The target was cytidine deaminase from Bacillota, possibly a single domain of it.

Target sequence: MATTELIDLAVQASKNAYVPYSHFPIGAVLVAKDGRVFTGVNVENASFGLTNCGERTAIFKAVSEGALDFEELIVYGETEKPISPCGACRQVMAEFFAEDLKVTLVAKDKSTVVMTVKELLPYSFTDLT

Starting nanobody, numbered sequentially along the chain: QVQLVESGGGSVQAGGSLRLSCVASGDTSNLKQLGWFRQAPGKEREGVAALIKNVGFTYYADSVKGRFTVSLDNAKNTVYLQMNSLKPEDTALYYCAADSSDTIYFLRAELYKYWGQGTQVTVSA

The two are predicted to dock like this:
């Protein structure tokens, strides 16, 4: 499936976002190596610490369905420049993704920046030893 | 638990149009995605189009983009494939497929659980 079609899916998914506080919808598309595709959107909470970002929603959905090997992640936000994942989402990516997995960050005009997980969280804390 | 029945196949001249229908019956309320697949004699089955209900997203194989349109009538539990500008290469047995998983399969035929028996489309030069 071409990256432009994955972007269009992320855009369409973002319309389901629950964003009454920020009004800032995020759509995420996670592609597993076995061909399964998982969408995620941000789901906000009045207690902001309980808010779940679109990236984490997609990742947790995939892991809960037993998908652990991933091809790529697309993240769309209605932003002027390509959306920047928060630190918590970068840590979750570091837990479940290979360091070289490509993350495509997409602005509202569909312009992109492509980064690896390692570039998003360099020298990450993933080993407890 | 879910039965899928295709109809609307037939013979048509190149450049013509057909509309295929797939009626779903049984426990249809949990169906999350529907797809159209086809198999020509001596060839492997290939994906044609997919419809992802909860996102409202449609996806097409490159060979049919701009010519084929998938749509859903929820009231009739029927998915349609409108086929325009038909070519001899579109000659195949066309299958409807469906699945209840929230995981998106697109045109990955091996992941779909429910299948119809197919309807023949023949396009003559």
């Amino acid at each position: 499936m071409a990256t432009t079609e994955l972007i269009d899916l992320a855009v369409q998914a973002s319309k389901n976002a629950y964003v009454p506080y920020s009004h800032f919808p995020i759509g995420a598309v996670l592609v597993a190596k076995d061909g399964r595709v998982f969408t995620g959107v941000n789901v906000e909470n009045a207690s902001f610490g309980l808010t779940n970002c679109g990236e984490r929603t997609a990742i947790f959905k995939a892991v809960s369905e037993g998908a652990l090997d991933f091809e790529e992640l697309i993240v769309y936000g209605e932003t002027e420049k390509p959306i920047s994942p928060c630190g918590a989402c970068r840590q979750v990516m570091a837990e479940f993704f290979a360091e070289d997995l490509k993350v495509t960050l997409v602005a509202k005009d569909k312009s992109t920046v492509v980064m690896t997980v390692k570039e998003l969280l360099p020298y990450s804390f993933t080993d407890l030893t | 638990q879910v039965q899928l029945v295709e109809s609307g196949g037939g013979s048509v001249q190149a450049g013509g149009s057909l509309r295929l229908s797939c009626v779903a019956s049984g426990d249809t309320s949990n169906l999350k995605q529907l797809g159209w697949f086809r198999q020509a004699p001596g060839k492997e089955r290939e994906g044609v189009a997919a419809l992802i209900k909860n996102v409202g997203f449609t996806y097409y194989a490159d060979s049919v983009k701009g010519r084929f349109t998938v749509s859903l009538d929820n009231a009739k539990n029927t998915v349609y494939l409108q086929m325009n500008s038909l070519k001899p290469e579109d000659t195949a047995l066309y299958y409807c497929a469906a699945d209840s998983s929230d995981t998106i399969y697109f045109l990955r035929a091996e992941l779909y659980k429910y299948w119809g028996q197919g309807t023949q489309v023949t396009v003559s030069a």

All structures and effects described here were computed by a prediction model, and real binding may differ.

Step 1 was R108K, in the binder's CDR3. In this variant, predicted recognition of the target was better, and it replaced the starting design as the incumbent, the best design so far. R108 had rested against target G35 and hydrogen-bonded to the backbone of target D34. Lysine kept the positive charge and the G35 contact but dropped the hydrogen bond, so the contacts did not explain the gain.

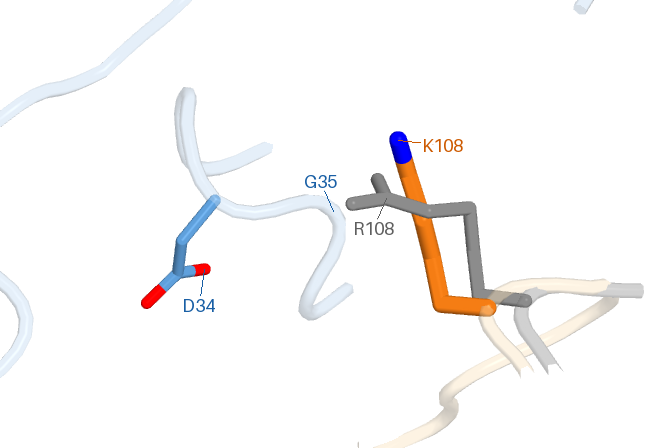
R108K beside target D34 and G35, with the old side chain in gray, the new one in orange and target residues in blue. Each close-up shows one of several predicted models, with close polar atoms joined by dashes; the description keeps to bonds found in a majority of the models.

Step 2 was T103W+K108T, both in CDR3. Modelled binding after these swaps was worse than the incumbent's, and both were dropped. Tryptophan kept threonine's contacts with target R36 and F38 and also reached target E65, while T108 lost lysine's hold on target G35. Either crowding by the large ring or the shorter reach at 108 could have been responsible.

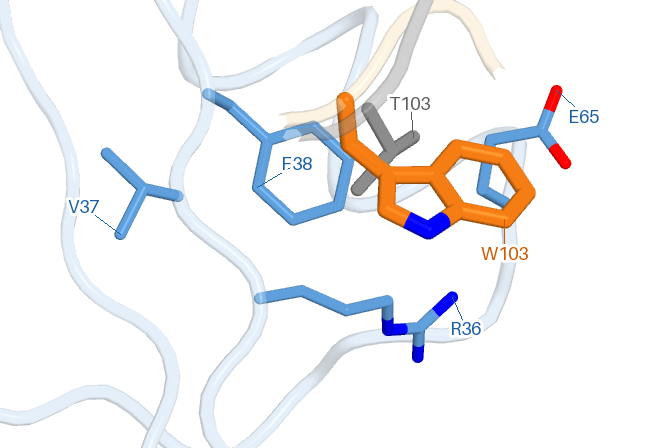
T103W with target R36, V37, F38 and E65.

Step 3 was G56D, in CDR2. Predicted affinity went up, and the swap joined the incumbent. Glycine had only grazed Q12 on a target helix, whereas D56 formed a backbone hydrogen bond with it. Contact with target Q12 also passed from binder V55 to binder F57. Aspartate allows less backbone freedom than glycine, so it may have settled the loop against the helix.

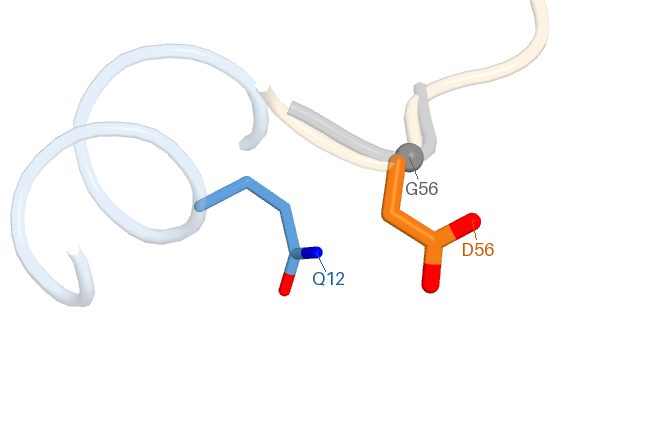
G56D with target Q12.

Step 4 was T103V, in CDR3. In this variant, the modelled interaction with the target was preserved, and the incumbent kept its threonine. Valine has nearly the same branched shape, with a methyl in place of the hydroxyl, and it lay against target R36 and F38 just as threonine had. The hydroxyl appeared to matter little here.

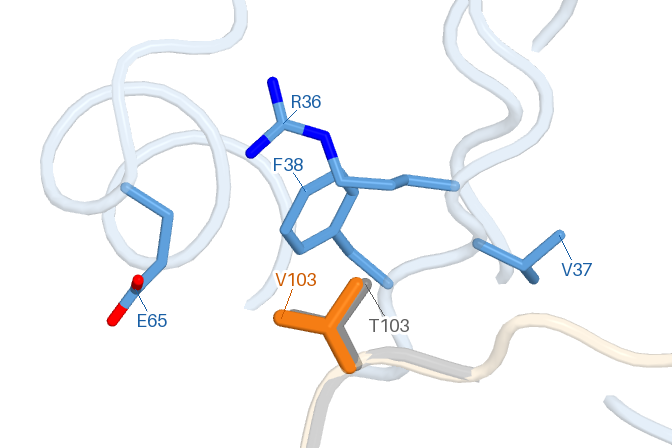
T103V with target R36, V37, F38 and E65.

Step 5 was L111Y, in CDR3. With this swap included, the binder was expected to outbind the incumbent, and it was carried forward. Leucine had only skimmed target D34, G35 and R36. Tyrosine settled against R36 and hydrogen-bonded to the D34 backbone. Its longer, flat side chain probably bridged a gap, and aromatic rings are good partners for arginine.

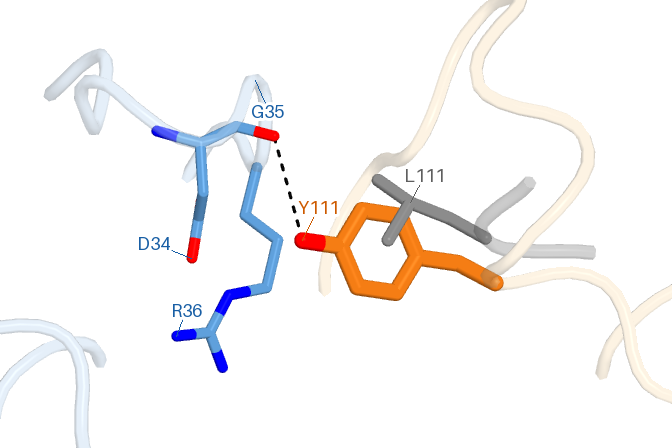
L111Y with target D34, G35 and R36.

Step 6 was I104D, in CDR3. Adding it was predicted to make binding far weaker, and it was discarded. Isoleucine had nestled against target L9 and V37, while its backbone hydrogen-bonded to that of V37 on a target strand. With aspartate, the binder could not be placed reliably on the target. The likely cost was trading a hydrophobic anchor for a charge that would have to shed water in a nonpolar patch.

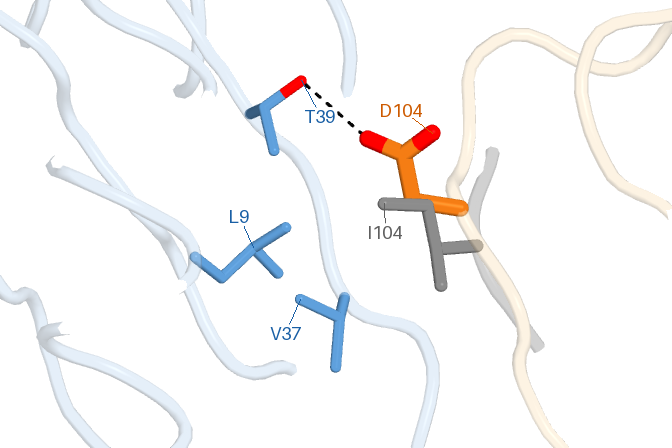
I104D with target L9, V37 and T39.

Step 7 was Y105Q, in CDR3. In this variant, predicted recognition of the target was far poorer, so tyrosine stayed. Glutamine still touched target R36, as tyrosine had, but over in CDR2, binder V55 lost its contact with target L9 and its backbone hydrogen bond to target Q12. The ring may have both covered the arginine and helped hold the binder at an angle that kept CDR2 seated.

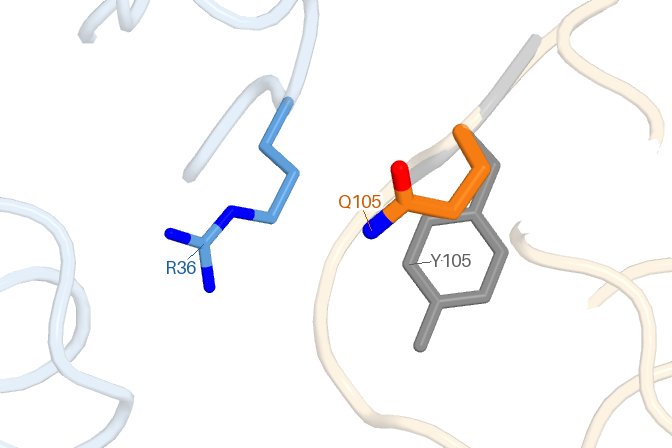
Y105Q with target R36.

Step 8 was Y59F, in CDR2. Modelled binding after this swap was on par with the incumbent's, and it was not adopted. Both rings leaned on target M1 and E5, at the start of the target chain. Removing the hydroxyl left those contacts in place, which suggested that the ring supplied most of what tyrosine offered here.

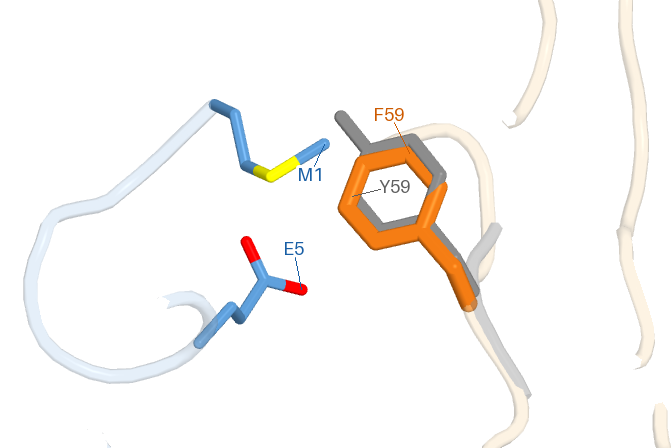
Y59F with target M1 and E5.

Step 9 was N54L+T103L, in CDR2 and CDR3 respectively. Predicted affinity went sharply down, and the incumbent stood. N54 had made a backbone hydrogen bond with target N16, and T103 had sat against target R36 and F38. The double variant gave no trustworthy bound arrangement, so no new contacts could be read. Each leucine replaced a polar residue with a greasier one, but the loss could not be assigned to either alone.

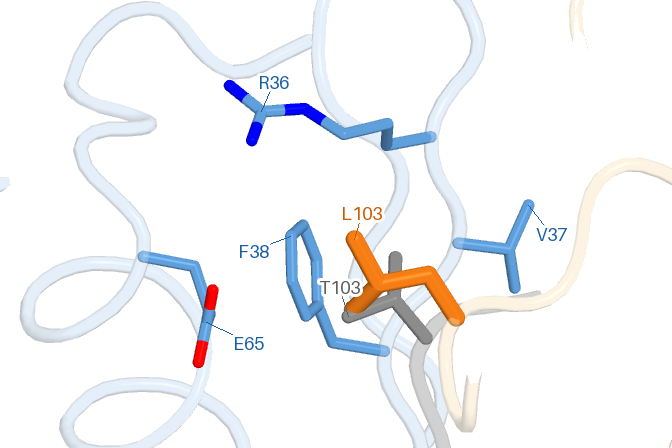
T103L with target R36, V37, F38 and E65.

Step 10 was Y111V, in CDR3. In this variant, the modelled interaction with the target was greatly weakened, and the swap was rejected. Tyrosine's contact with target R36 and its hydrogen bond to the target D34 backbone both disappeared, leaving valine without a lasting partner. Binder F106 also came away from target L9. Like the original leucine, valine seemed to lack the reach and flat face needed here.

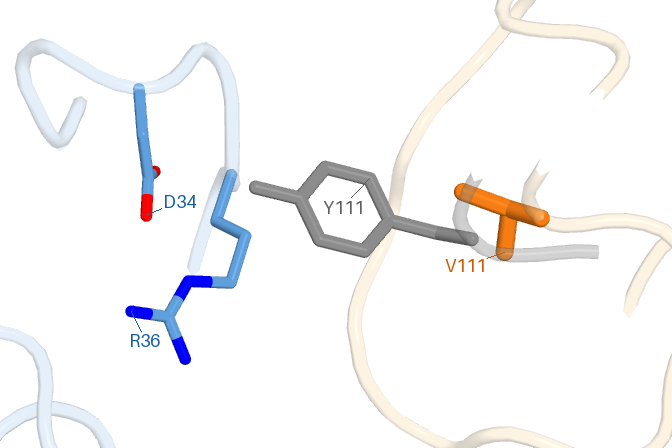
Y111V with target D34 and R36.

Step 11 was Y59H+Y111F, in CDR2 and CDR3 respectively. With both included, the binder was expected to outbind the incumbent, and the pair was carried forward. Histidine kept tyrosine's contacts with target M1 and E5 and added a hydrogen bond to E5, a natural pairing of a ring NH with a carboxylate. Binder F57 also gained contact with target E5, while K65 in the binder's framework lost its salt bridge to that glutamate. F111 gave up the hydrogen bond to target D34 but lay against both D34 and R36, suggesting that the ring mattered more than the hydroxyl. Neither swap was tried alone, so the credit stayed with the pair.

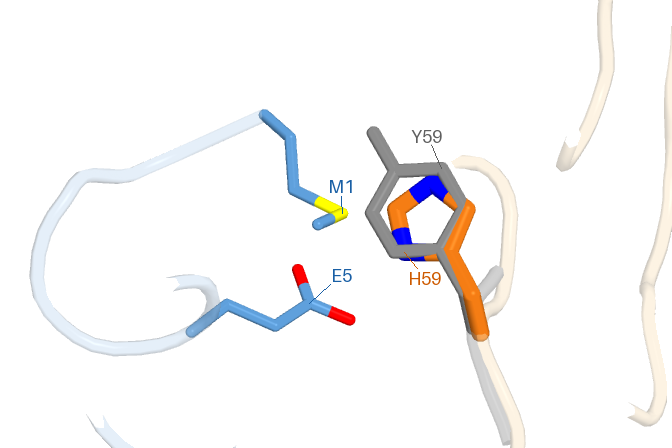
Y59H with target M1 and E5.

Step 12 was V55I+I104A, in CDR2 and CDR3 respectively. Adding them was predicted to make binding weaker, and neither was kept. V55 had fitted against target L9 and A13, with a backbone hydrogen bond to target Q12, whereas I55 merely touched Q12. A104 kept the backbone pairing with target V37 but lost isoleucine's side-chain contacts with target L9 and V37. Binder N54 also lost its hydrogen bond to target N16, and binder F57 left target E5. Extra bulk at 55, missing bulk at 104, or both may have loosened the fit.

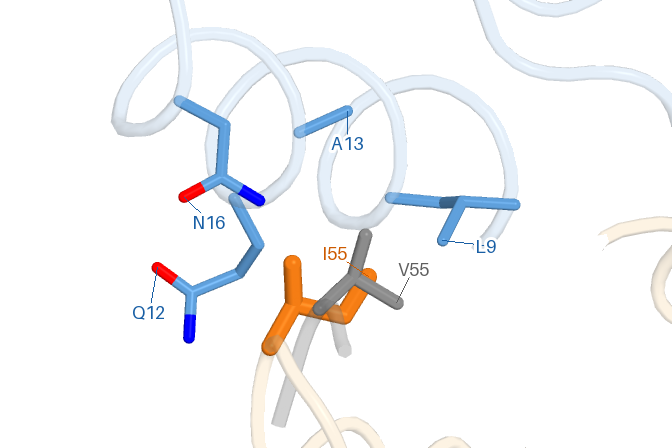
V55I with target L9, Q12, A13 and N16.

Step 13 was Y105V, in CDR3. In this variant, predicted recognition of the target was poorer, and the incumbent was unchanged. Tyrosine had lain against target R36, while valine only brushed target G35 and R36. With both polar glutamine and nonpolar valine falling short, the broad aromatic face seemed the useful feature at this position.

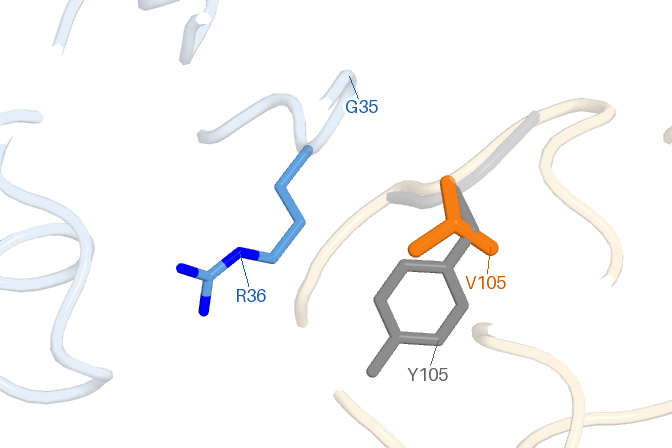
Y105V with target G35 and R36.

Step 14 was T58I, in CDR2. Modelled binding after this swap was level with the incumbent's, so threonine was retained. Both residues made only glancing contact with target E5. Although it sat between the binder's interface residues F57 and H59, this side chain apparently had too little access to the target for added hydrophobicity to matter.

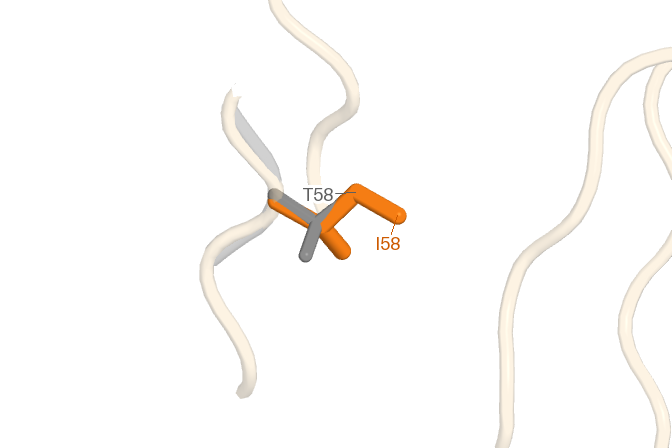
T58I, with no target residue near enough to be drawn.

Step 15 was N54L+F106L, in CDR2 and CDR3 respectively. Predicted affinity went down, and both swaps were set aside. L54 kept the backbone hydrogen bond with target N16. F106 had spanned target M1, L9 and V37, but L106 reached only M1. Reduced coverage of that hydrophobic patch was a plausible cause, though N54L, present in the unsuccessful step 9 as well, was never tested alone and may have contributed.

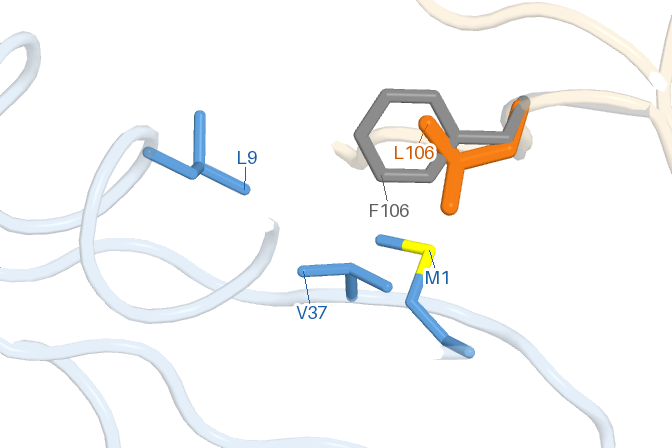
F106L with target M1, L9 and V37.

The best design overall came from step 11 and differed from the start by G56D+Y59H+R108K+L111F. It was predicted to bind far better than the starting nanobody, and its interface was modelled with confidence.

Final sequence: QVQLVESGGGSVQAGGSLRLSCVASGDTSNLKQLGWFRQAPGKEREGVAALIKNVDFTHYADSVKGRFTVSLDNAKNTVYLQMNSLKPEDTALYYCAADSSDTIYFLKAEFYKYWGQGTQVTVSA

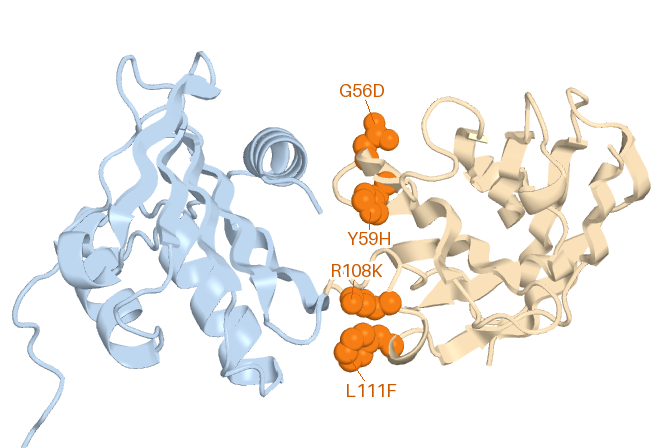
The whole final complex, with the target in pale blue, the binder in pale orange and the side chains changed from the start as orange spheres.

Overall, the predictions favored a binder that covered the target's hydrophobic M1, L9 and V37 with large nonpolar side chains, as binder I104 and F106 did, with I104 also pairing backbone to backbone with V37. Around target R36 they favored aromatic rings: tyrosine at binder 105, and tyrosine or phenylalanine at 111. A small branched residue, threonine or valine, served at binder 103 against target R36 and F38, and lysine was preferred to arginine at binder 108 beside target G35.

Along the target helix, the favored CDR2 had valine at 55 against L9 and A13, backbone hydrogen bonds from N54 to target N16 and from V55 and D56 to target Q12, and F57 across target E5, D8 and L9. A ring suited binder 59, where histidine could also hydrogen-bond to target E5, and position 58 seemed to matter little.

The predictions argued most clearly against aspartate at binder 104 and against the non-aromatic residues tried at 105 and 111. With less certainty, since these came only in pairs, they disfavored shrinking 104, 106 or 108, enlarging 55 or 103, and putting leucine at 54.